The target is a helix-turn-helix domain-containing protein from Hymenobacter: MPEIASEISKQRLRLGLTQQETADLSNVSVRLLRELEAGRANPGLRQLKKIADTLNLTLLLVPKTDEATGS

The starting antibody Fv, its heavy (H:) and light (L:) chains each numbered sequentially, with target residues left unprefixed: VH: QVQLQQSGGGSVKPGGSLKLSCSASGFTDINYMMSWVRQTPEKRLEWVASMIREVLPLYPDTVKGRFTISRDTVKNIVYLQMSSLRSEDTAMYYCVRNGDFPTYWGQGTTVTVSS VL: DVLLTQTPLSLPVSLGEQASISCRSSQSLDEGDGDYYLEWYLQKPGQSPKLLIYKVSERASGVPDRFSGSGSGTDFTLKISRVEAEDLGIYYCFQRVGYTRTFGGGTKLEIK

Backbone model:
């Protein structure tokens, strides 16, 4: 999930956290977080939610909009 | 715009205590890491504490057990409680909002520890 | 413990000349994500430090393009292509690895 990986990396860096700190706070392995941010992991939704909660991100399902200029 | 306004410095004797305050305005997101960084008279910079929300306080070994970072997320104030102060703690203390960009620094608060 | 060693400690330059500042770490700053948590700060006289460069080479908002950062592993460099009077002050490198955060000892950029 490149878009999710990018958003996680951006938010972690914005907050000033290292991957090790984020993984420990999320109770996930630092290897999982590194692979996720590199775009190589497909974590379960529960693991992704733990990371998102640490970073104060909300996971949402948003309906697609049609007629948006510039997709 | 983000502003960091500091207070609470001063002079104390070795073994004394001080509590520094940093009032933040211009943002409502409490998730930014807040940090304290000090600058010695020799112009060396040293990180001394960080915290995001109230979940993970971080300290270097030089101050661990003597300094405590805390936050009042309602008033948007960050504190540094310093105890067992030593002469080598003499420095200008800066409150810093961490992040990739921008990074914001307060105006600095002087702490002097001398006999 | 990660130590950052800056060289030189003092760097006299003429206005308009290039300046180059080195930061070496005691261990690799690569955490496995391909990016390094290495920043450069400038403290002008009488001011708080201000971020110039993050992620080794990315300029912070409002930083002129005469500032550039480079490096990898343990060796990092800040270059100023044409020094202006407003560039004078003390430059610090800074790292975040694991649970550590350390500054280099500083490099004072001054007029020759």
């Amino acid at each position: 999930m490149p878009e999710i990986a990018s958003e996680i990396s951006k938010q972690r860096l914005r907050l000033g956290l290292t991957q090790q700190e984020t993984a420990d706070l999320s109770n996930v392995s630092v290897r999982l977080l590194r692979e996720l941010e590199a775009g190589r992991a497909n974590p379960g939704l529960r693991q992704l939610k733990k990371i998102a909660d640490t970073l104060n991100l909300t996971l949402l399902l948003v309906p697609k909009t049609d007629e948006a200029t510039g997709s | 715009q983000v502003q960091l306004q500091q207070s609470g410095g001063g002079s104390v004797k070795p073994g004394g205590s001080l509590k520094l305050s940093c009032s933040a305005s211009g943002f409502t997101d409490i998730n930014y890491m807040m940090s304290w960084v000090r600058q010695t008279p020799e112009k060396r910079l040293e990180w001394v504490a960080s915290m995001i929300r109230e979940v993970l306080p971080l300290y270097p070994d030089t101050v661990k057990g003597r300094f405590t970072i805390s936050r009042d997320t309602v008033k948007n104030i960050v504190y540094l409680q310093m105890s067992s102060l030593r002469s080598e703690d003499t420095a200008m203390y800066y409150c810093v909002r961490n992040g990739d960009f921008p990074t914001y620094w307060g105006q600095g608060t002087t702490v002097t520890v001398s006999s | 413990d990660v130590l950052l060693t800056q060289t030189p400690l003092s760097l006299p330059v003429s206005l308009g000349e290039q300046a180059s500042i080195s930061c070496r770490s005691s261990q690799s700053l690569d955490e496995g994500d391909g990016d390094y948590y290495l920043e450069w700060y400038l403290q002008k006289p009488g001011q708080s430090p201000k971020l110039l460069i993050y992620k080794v080479s990315e300029r912070a908002s409002g930083v002129p393009d005469r500032f550039s950062g480079s490096g990898s592993g343990t060796d990092f460099t800040l270059k100023i292509s044409r020094v202006e009077a407003e560039d004078l002050g003390i430059y610090y490198c800074f790292q975040r690895v694991g649970y550590t955060r350390t500054f280099g000892g500083g490099t004072k950029l001054e007029i020759k």

All structures and binding outcomes here came from computation, and none was measured.

## Mutant 1: L:Asp33Tyr and L:Tyr37Gln

These CDR-L1 substitutions enhanced predicted affinity for the target. L:Asp33 had made no steady contact, whereas the tyrosine packed against Arg34, Glu35, Ala38 and Arg40 and hydrogen-bonded to Glu35. A broad ring with a polar tip plausibly suits this patch of mixed charge. L:Gln37 gave up the old tyrosine's contacts with Arg12 and Thr18, but stayed against Leu13 and hydrogen-bonded to the Leu17 backbone. Both mutations were kept, making this the incumbent.

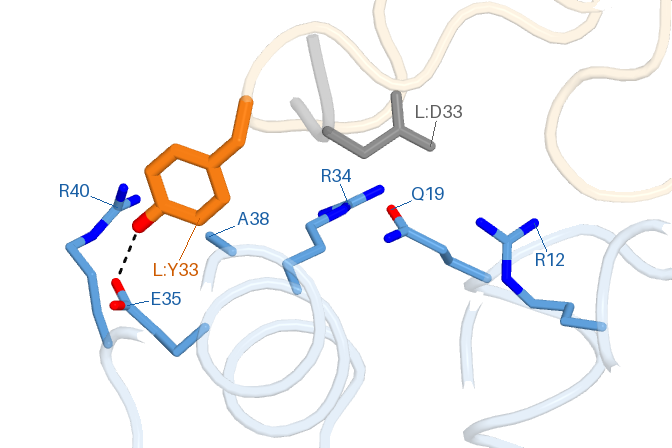
L:Asp33Tyr near Arg34, Glu35, Ala38 and Arg40, with the old side chain gray, the new one orange and target residues blue. Each close-up shows one of several predicted models, with close polar atoms joined by dashes; the description keeps to bonds found in a majority of the models.

## Mutant 2: H:Tyr32Gln and L:Tyr99Asn

For this mutant, modelled association was disfavored relative to the incumbent. H:Tyr32 in CDR-H1 had rested on Arg14, while L:Tyr99 in CDR-L3 had lain against Gln20 and Glu21 and hydrogen-bonded to Asp24. The smaller amides only grazed these residues, suggesting that polarity could not replace the reach and surface of a ring.

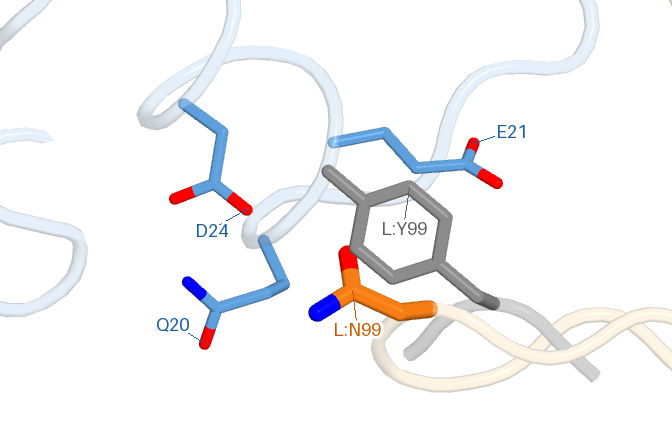
L:Tyr99Asn beside Gln20, Glu21 and Asp24.

## Mutant 3: L:Arg96Lys and L:Tyr99Asp

The computed verdict on this CDR-L3 pair was sharply reduced binding. The model could not place the binder reliably, so there were no new contacts to inspect. L:Arg96 had sat against Gly16, and lysine preserved its charge. Aspartate, however, removed a ring and would have put negative charge near Glu21 and Asp24, making it the likelier suspect.

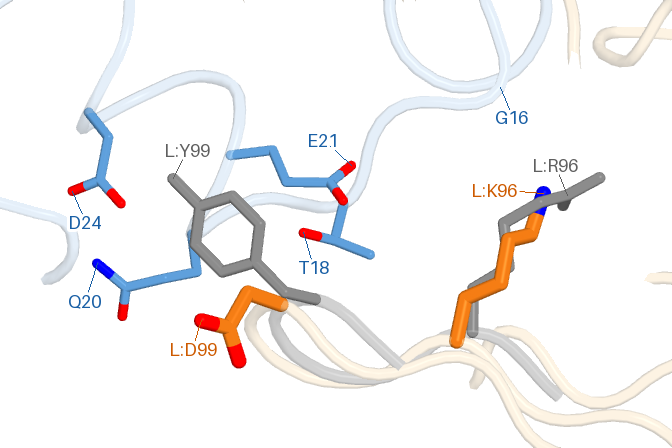
L:Tyr99Asp and L:Arg96Lys with Gly16, Thr18, Gln20, Glu21 and Asp24.

## Mutant 4: L:Arg101His

This CDR-L3 substitution reduced predicted affinity. Arginine had linked a hydrogen bond to the Gly16 backbone with a salt bridge to Glu21. Histidine, shorter and mostly uncharged, managed only a hydrogen bond to Glu21, and CDR-L1 lost contacts with Arg34. The site appeared to need both length and positive charge.

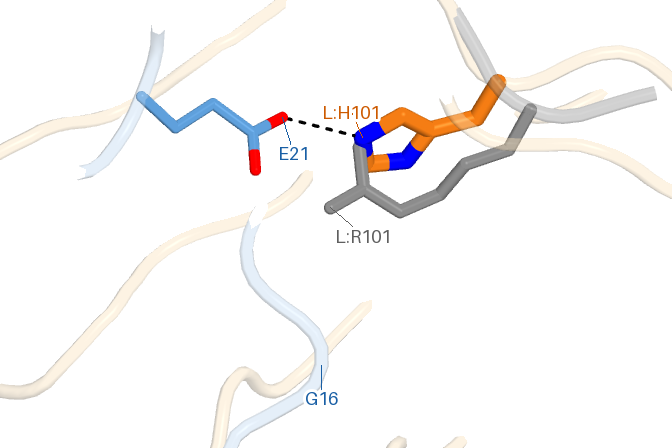
L:Arg101His beside Gly16 and Glu21.

## Mutant 5: H:Asp100Glu and H:Phe101Tyr

With these CDR-H3 mutations, computed association was on par with the incumbent, which stayed in place. The salt bridge from H:Asp100 to Arg14 and the packing of H:Phe101 on Leu13 both faded to glancing contact. L:Tyr99 gained packing on Asp24, but the contacts did not clearly explain why the losses cost so little.

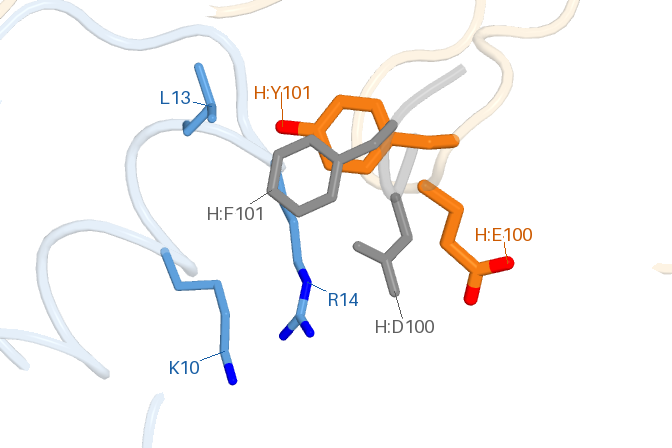
H:Asp100Glu and H:Phe101Tyr near Lys10, Leu13 and Arg14.

## Mutant 6: H:Leu56Ile and L:Gly98Phe

The verdict here was a steep fall in predicted binding, with no dependable model of the complex. H:Leu56 in CDR-H2 had leaned on Leu25, and L:Gly98 in CDR-L3 had hydrogen-bonded to Thr18 through its backbone. A phenyl ring may have crowded that close approach, though the altered branching of isoleucine could also have contributed.

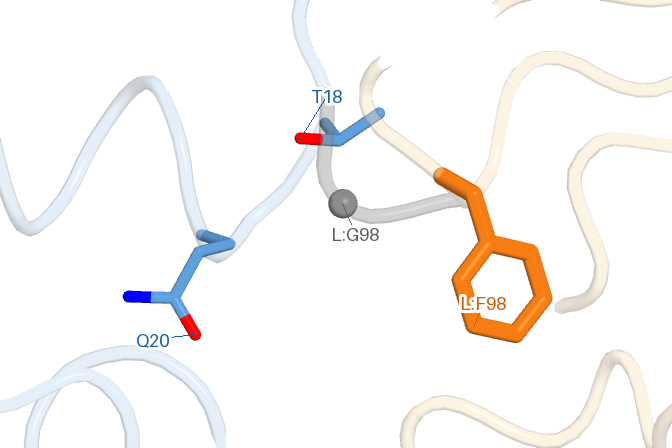
L:Gly98Phe laid onto the incumbent's pose, near Thr18 and Gln20.

## Mutant 7: H:Val55Glu and L:Val97Leu

These substitutions enhanced modelled affinity. Neither valine nor glutamate at H:55 in CDR-H2 touched the target steadily, and leucine at L:97 in CDR-L3 merely brushed Thr18, as valine had. Elsewhere, packing on Arg14 and Gln19 slipped, so the contacts offered no explanation for the gain. Both mutations entered the incumbent.

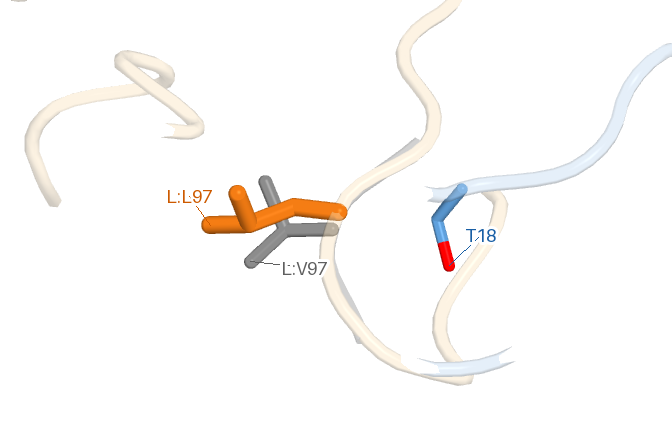
L:Val97Leu beside Thr18.

## Mutant 8: L:Arg96Lys

For the binder carrying this mutation, predicted association was favored over the incumbent, and lysine was carried forward. It only skimmed Gly16 and Thr18, where arginine had packed on Gly16. Yet H:Tyr32 regained Arg14, H:Met33 made a backbone-to-backbone hydrogen bond with Leu15, and H:Leu56 reached Glu21. The slimmer side chain may have let the heavy chain settle better. This also pointed toward L:Tyr99Asp as the problem in mutant 3, although the background had since changed.

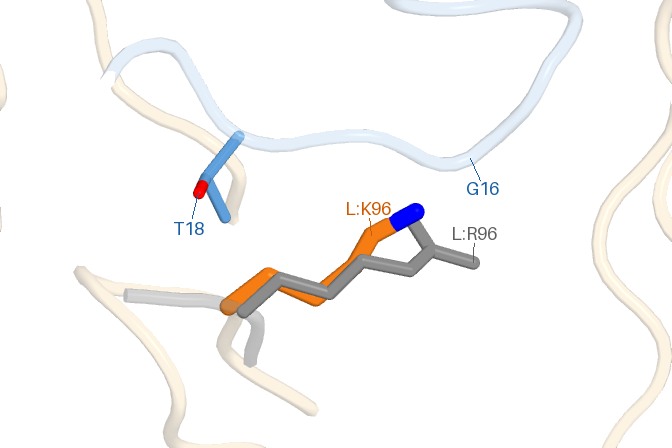
L:Arg96Lys beside Gly16 and Thr18.

## Mutant 9: H:Asp100Gly and L:Tyr33Asp

The modelled verdict on this pair was reduced binding. Glycine exchanged the aspartate's packing and salt bridge with Arg14 for a hydrogen bond between backbones, and H:Asn98 lost touch with Leu15 and Gly16. L:Asp33 formed a salt bridge with Arg40 but surrendered the tyrosine's broad coverage from Arg34 to Arg40. Either change could have been responsible.

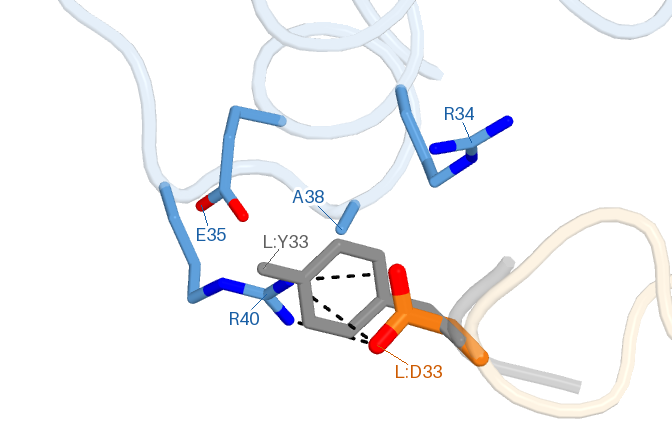
L:Tyr33Asp with Arg34, Glu35, Ala38 and Arg40.

## Mutant 10: L:Tyr33Asp

Alone, this substitution greatly reduced predicted affinity. Aspartate again paired with Arg40 and this time touched Arg34, but it sat close to the like charge of Glu35. A salt bridge seemed a poor trade for the ring's packing. Since mutant 9 had suffered less, H:Asp100Gly may even have softened the loss there.

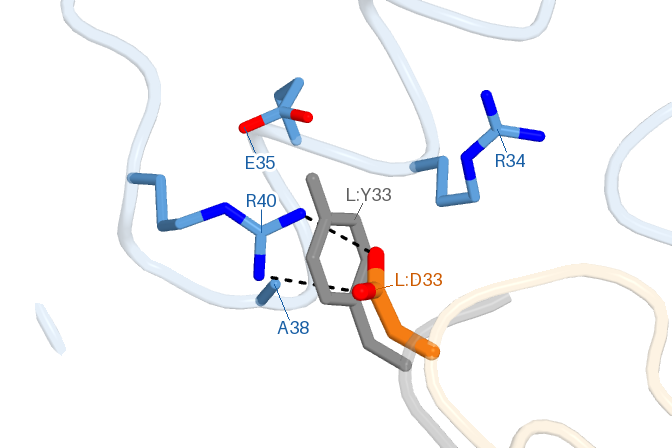
L:Tyr33Asp on its own, among Arg34, Glu35, Ala38 and Arg40.

## Mutant 11: L:Gly32His and L:Gly98Ser

Computed association for this mutant was disfavored relative to the incumbent. L:Gly32 in CDR-L1 had hardly met Gln19 and Arg34, while histidine packed on Arg34 and hydrogen-bonded to Glu35 and Arg40. However, L:Tyr33 lost its packing on Arg34 and Glu35, suggesting that the neighbors competed for one patch. L:Ser98 retained the backbone bond to Thr18, and its share in the result was unclear.

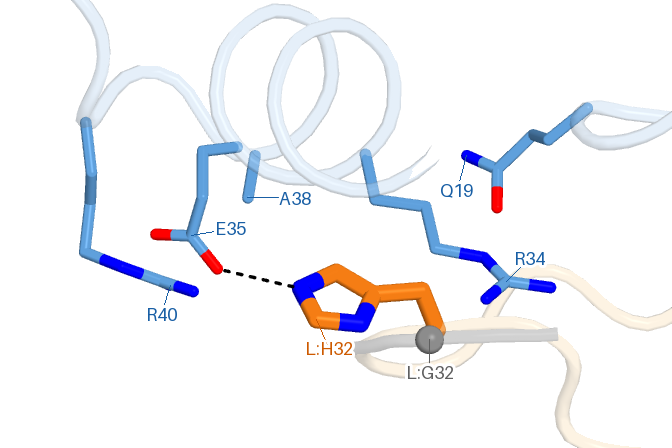
L:Gly32His near Gln19, Arg34, Glu35, Ala38 and Arg40.

## Mutant 12: H:Asn31Phe and H:Phe101Trp

The prediction for this pair was weaker binding. The larger side chains found no new partners: H:31 in CDR-H1 still lay on Asn56, and H:101 on Leu13 and Arg14. Meanwhile H:Met33 lost Leu17, and H:Asn98 lost Leu15 and Gly16. The added bulk may have lifted the heavy chain off this stretch.

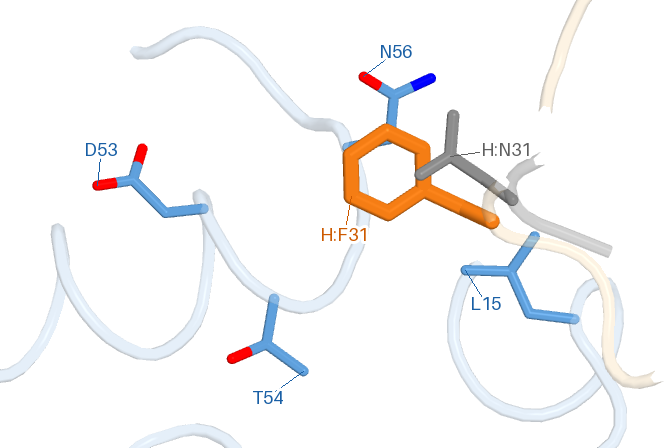
H:Asn31Phe near Leu15, Asp53, Thr54 and Asn56.

## Mutant 13: H:Gly99Lys and L:Gln37Lys

These substitutions drastically reduced predicted affinity and left no trustworthy binding pose. H:Gly99 in CDR-H3 had lightly touched Arg14, and L:Gln37 had engaged Leu13 and the Leu17 backbone. Long, positive side chains near Arg12 and Arg14 could have brought both crowding and repulsion.

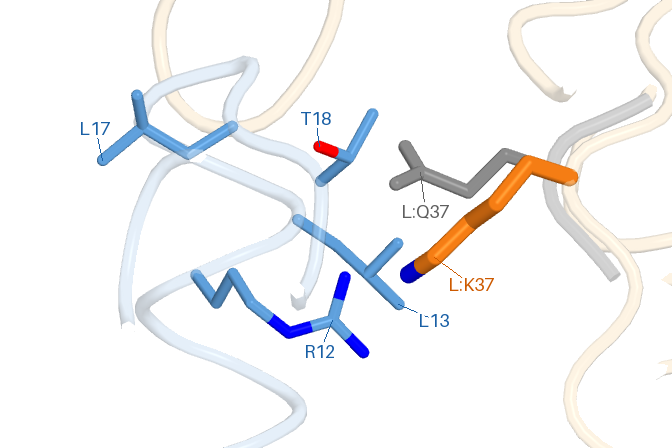
L:Gln37Lys laid onto the incumbent's pose, near Arg12, Leu13, Leu17 and Thr18.

## Mutant 14: H:Asn98Ile

With this CDR-H3 mutation, modelled association was strongly disfavored relative to the incumbent. Asparagine had packed on Leu15 and Gly16, but isoleucine kept only Leu15. H:Met33 lost its backbone bond to Leu15, H:Tyr32 left Arg14, and H:Asn31 left Asn56. A branched, nonpolar side chain apparently fitted poorly where the target's helix gives way to a loop.

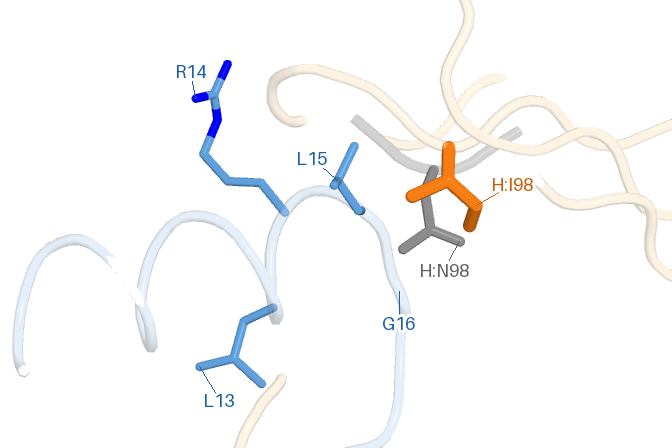
H:Asn98Ile beside Leu13, Arg14, Leu15 and Gly16.

## Mutant 15: L:Gly32Asp and L:Gly98Asp

The computed verdict was much reduced binding. L:Asp32 scarcely reached Arg34, and L:Asp98 kept the glycine's backbone bond to Thr18. But L:Glu31 lost its hydrogen bonds to Gln19 and Arg34. Replacing flexible glycines may have distorted the loops, while also adding negative charge near acidic target residues.

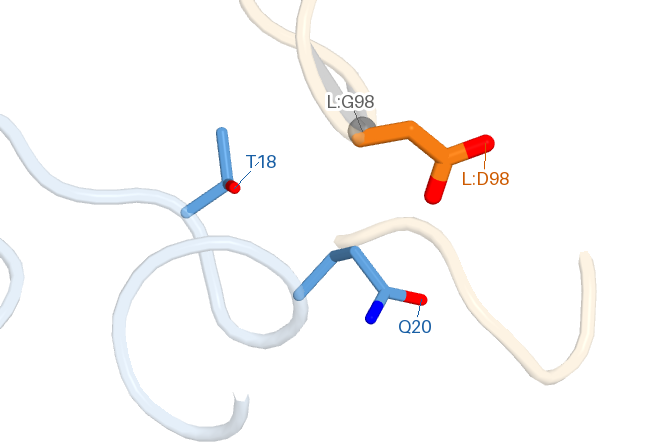
L:Gly98Asp beside Thr18 and Gln20.

## What the predictions favor

The best design was mutant 8, carrying H:Val55Glu, L:Asp33Tyr, L:Tyr37Gln, L:Arg96Lys and L:Val97Leu. It was predicted to bind far better than the starting design, with a confidently modelled interface.

Its sequence: VH: QVQLQQSGGGSVKPGGSLKLSCSASGFTDINYMMSWVRQTPEKRLEWVASMIREELPLYPDTVKGRFTISRDTVKNIVYLQMSSLRSEDTAMYYCVRNGDFPTYWGQGTTVTVSS VL: DVLLTQTPLSLPVSLGEQASISCRSSQSLDEGYGDYQLEWYLQKPGQSPKLLIYKVSERASGVPDRFSGSGSGTDFTLKISRVEAEDLGIYYCFQKLGYTRTFGGGTKLEIK

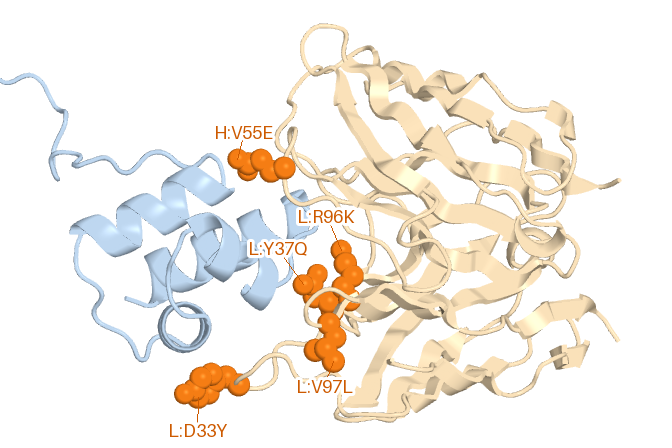
The final complex, with the target pale blue, the binder pale orange and side chains changed from the start shown as orange spheres.

The predictions favored a close fit along Leu13 to Thr18, held by the H:Met33 and L:Gly98 backbones, a compact polar H:Asn98 and L:Gln37, with lysine preferred to arginine at L:96. Around this core, they favored tyrosine at L:33 over Arg34, Glu35, Ala38 and Arg40, and a long, positive arginine at L:101 between Gly16 and Glu21. Paired mutations also supported tyrosines at H:32 and L:99. The salt bridge from H:Asp100 to Arg14 appeared less essential.

The changes to avoid were acids at L:33 and probably L:99, isoleucine at H:98 and, more tentatively, extra bulk at H:31 and H:101 or lysine near Arg12 and Arg14. Every mutant that replaced a glycine at L:32, L:98 or H:99 fared worse, though none was tested alone. New contacts seldom paid off in these models when they came at the expense of established ones.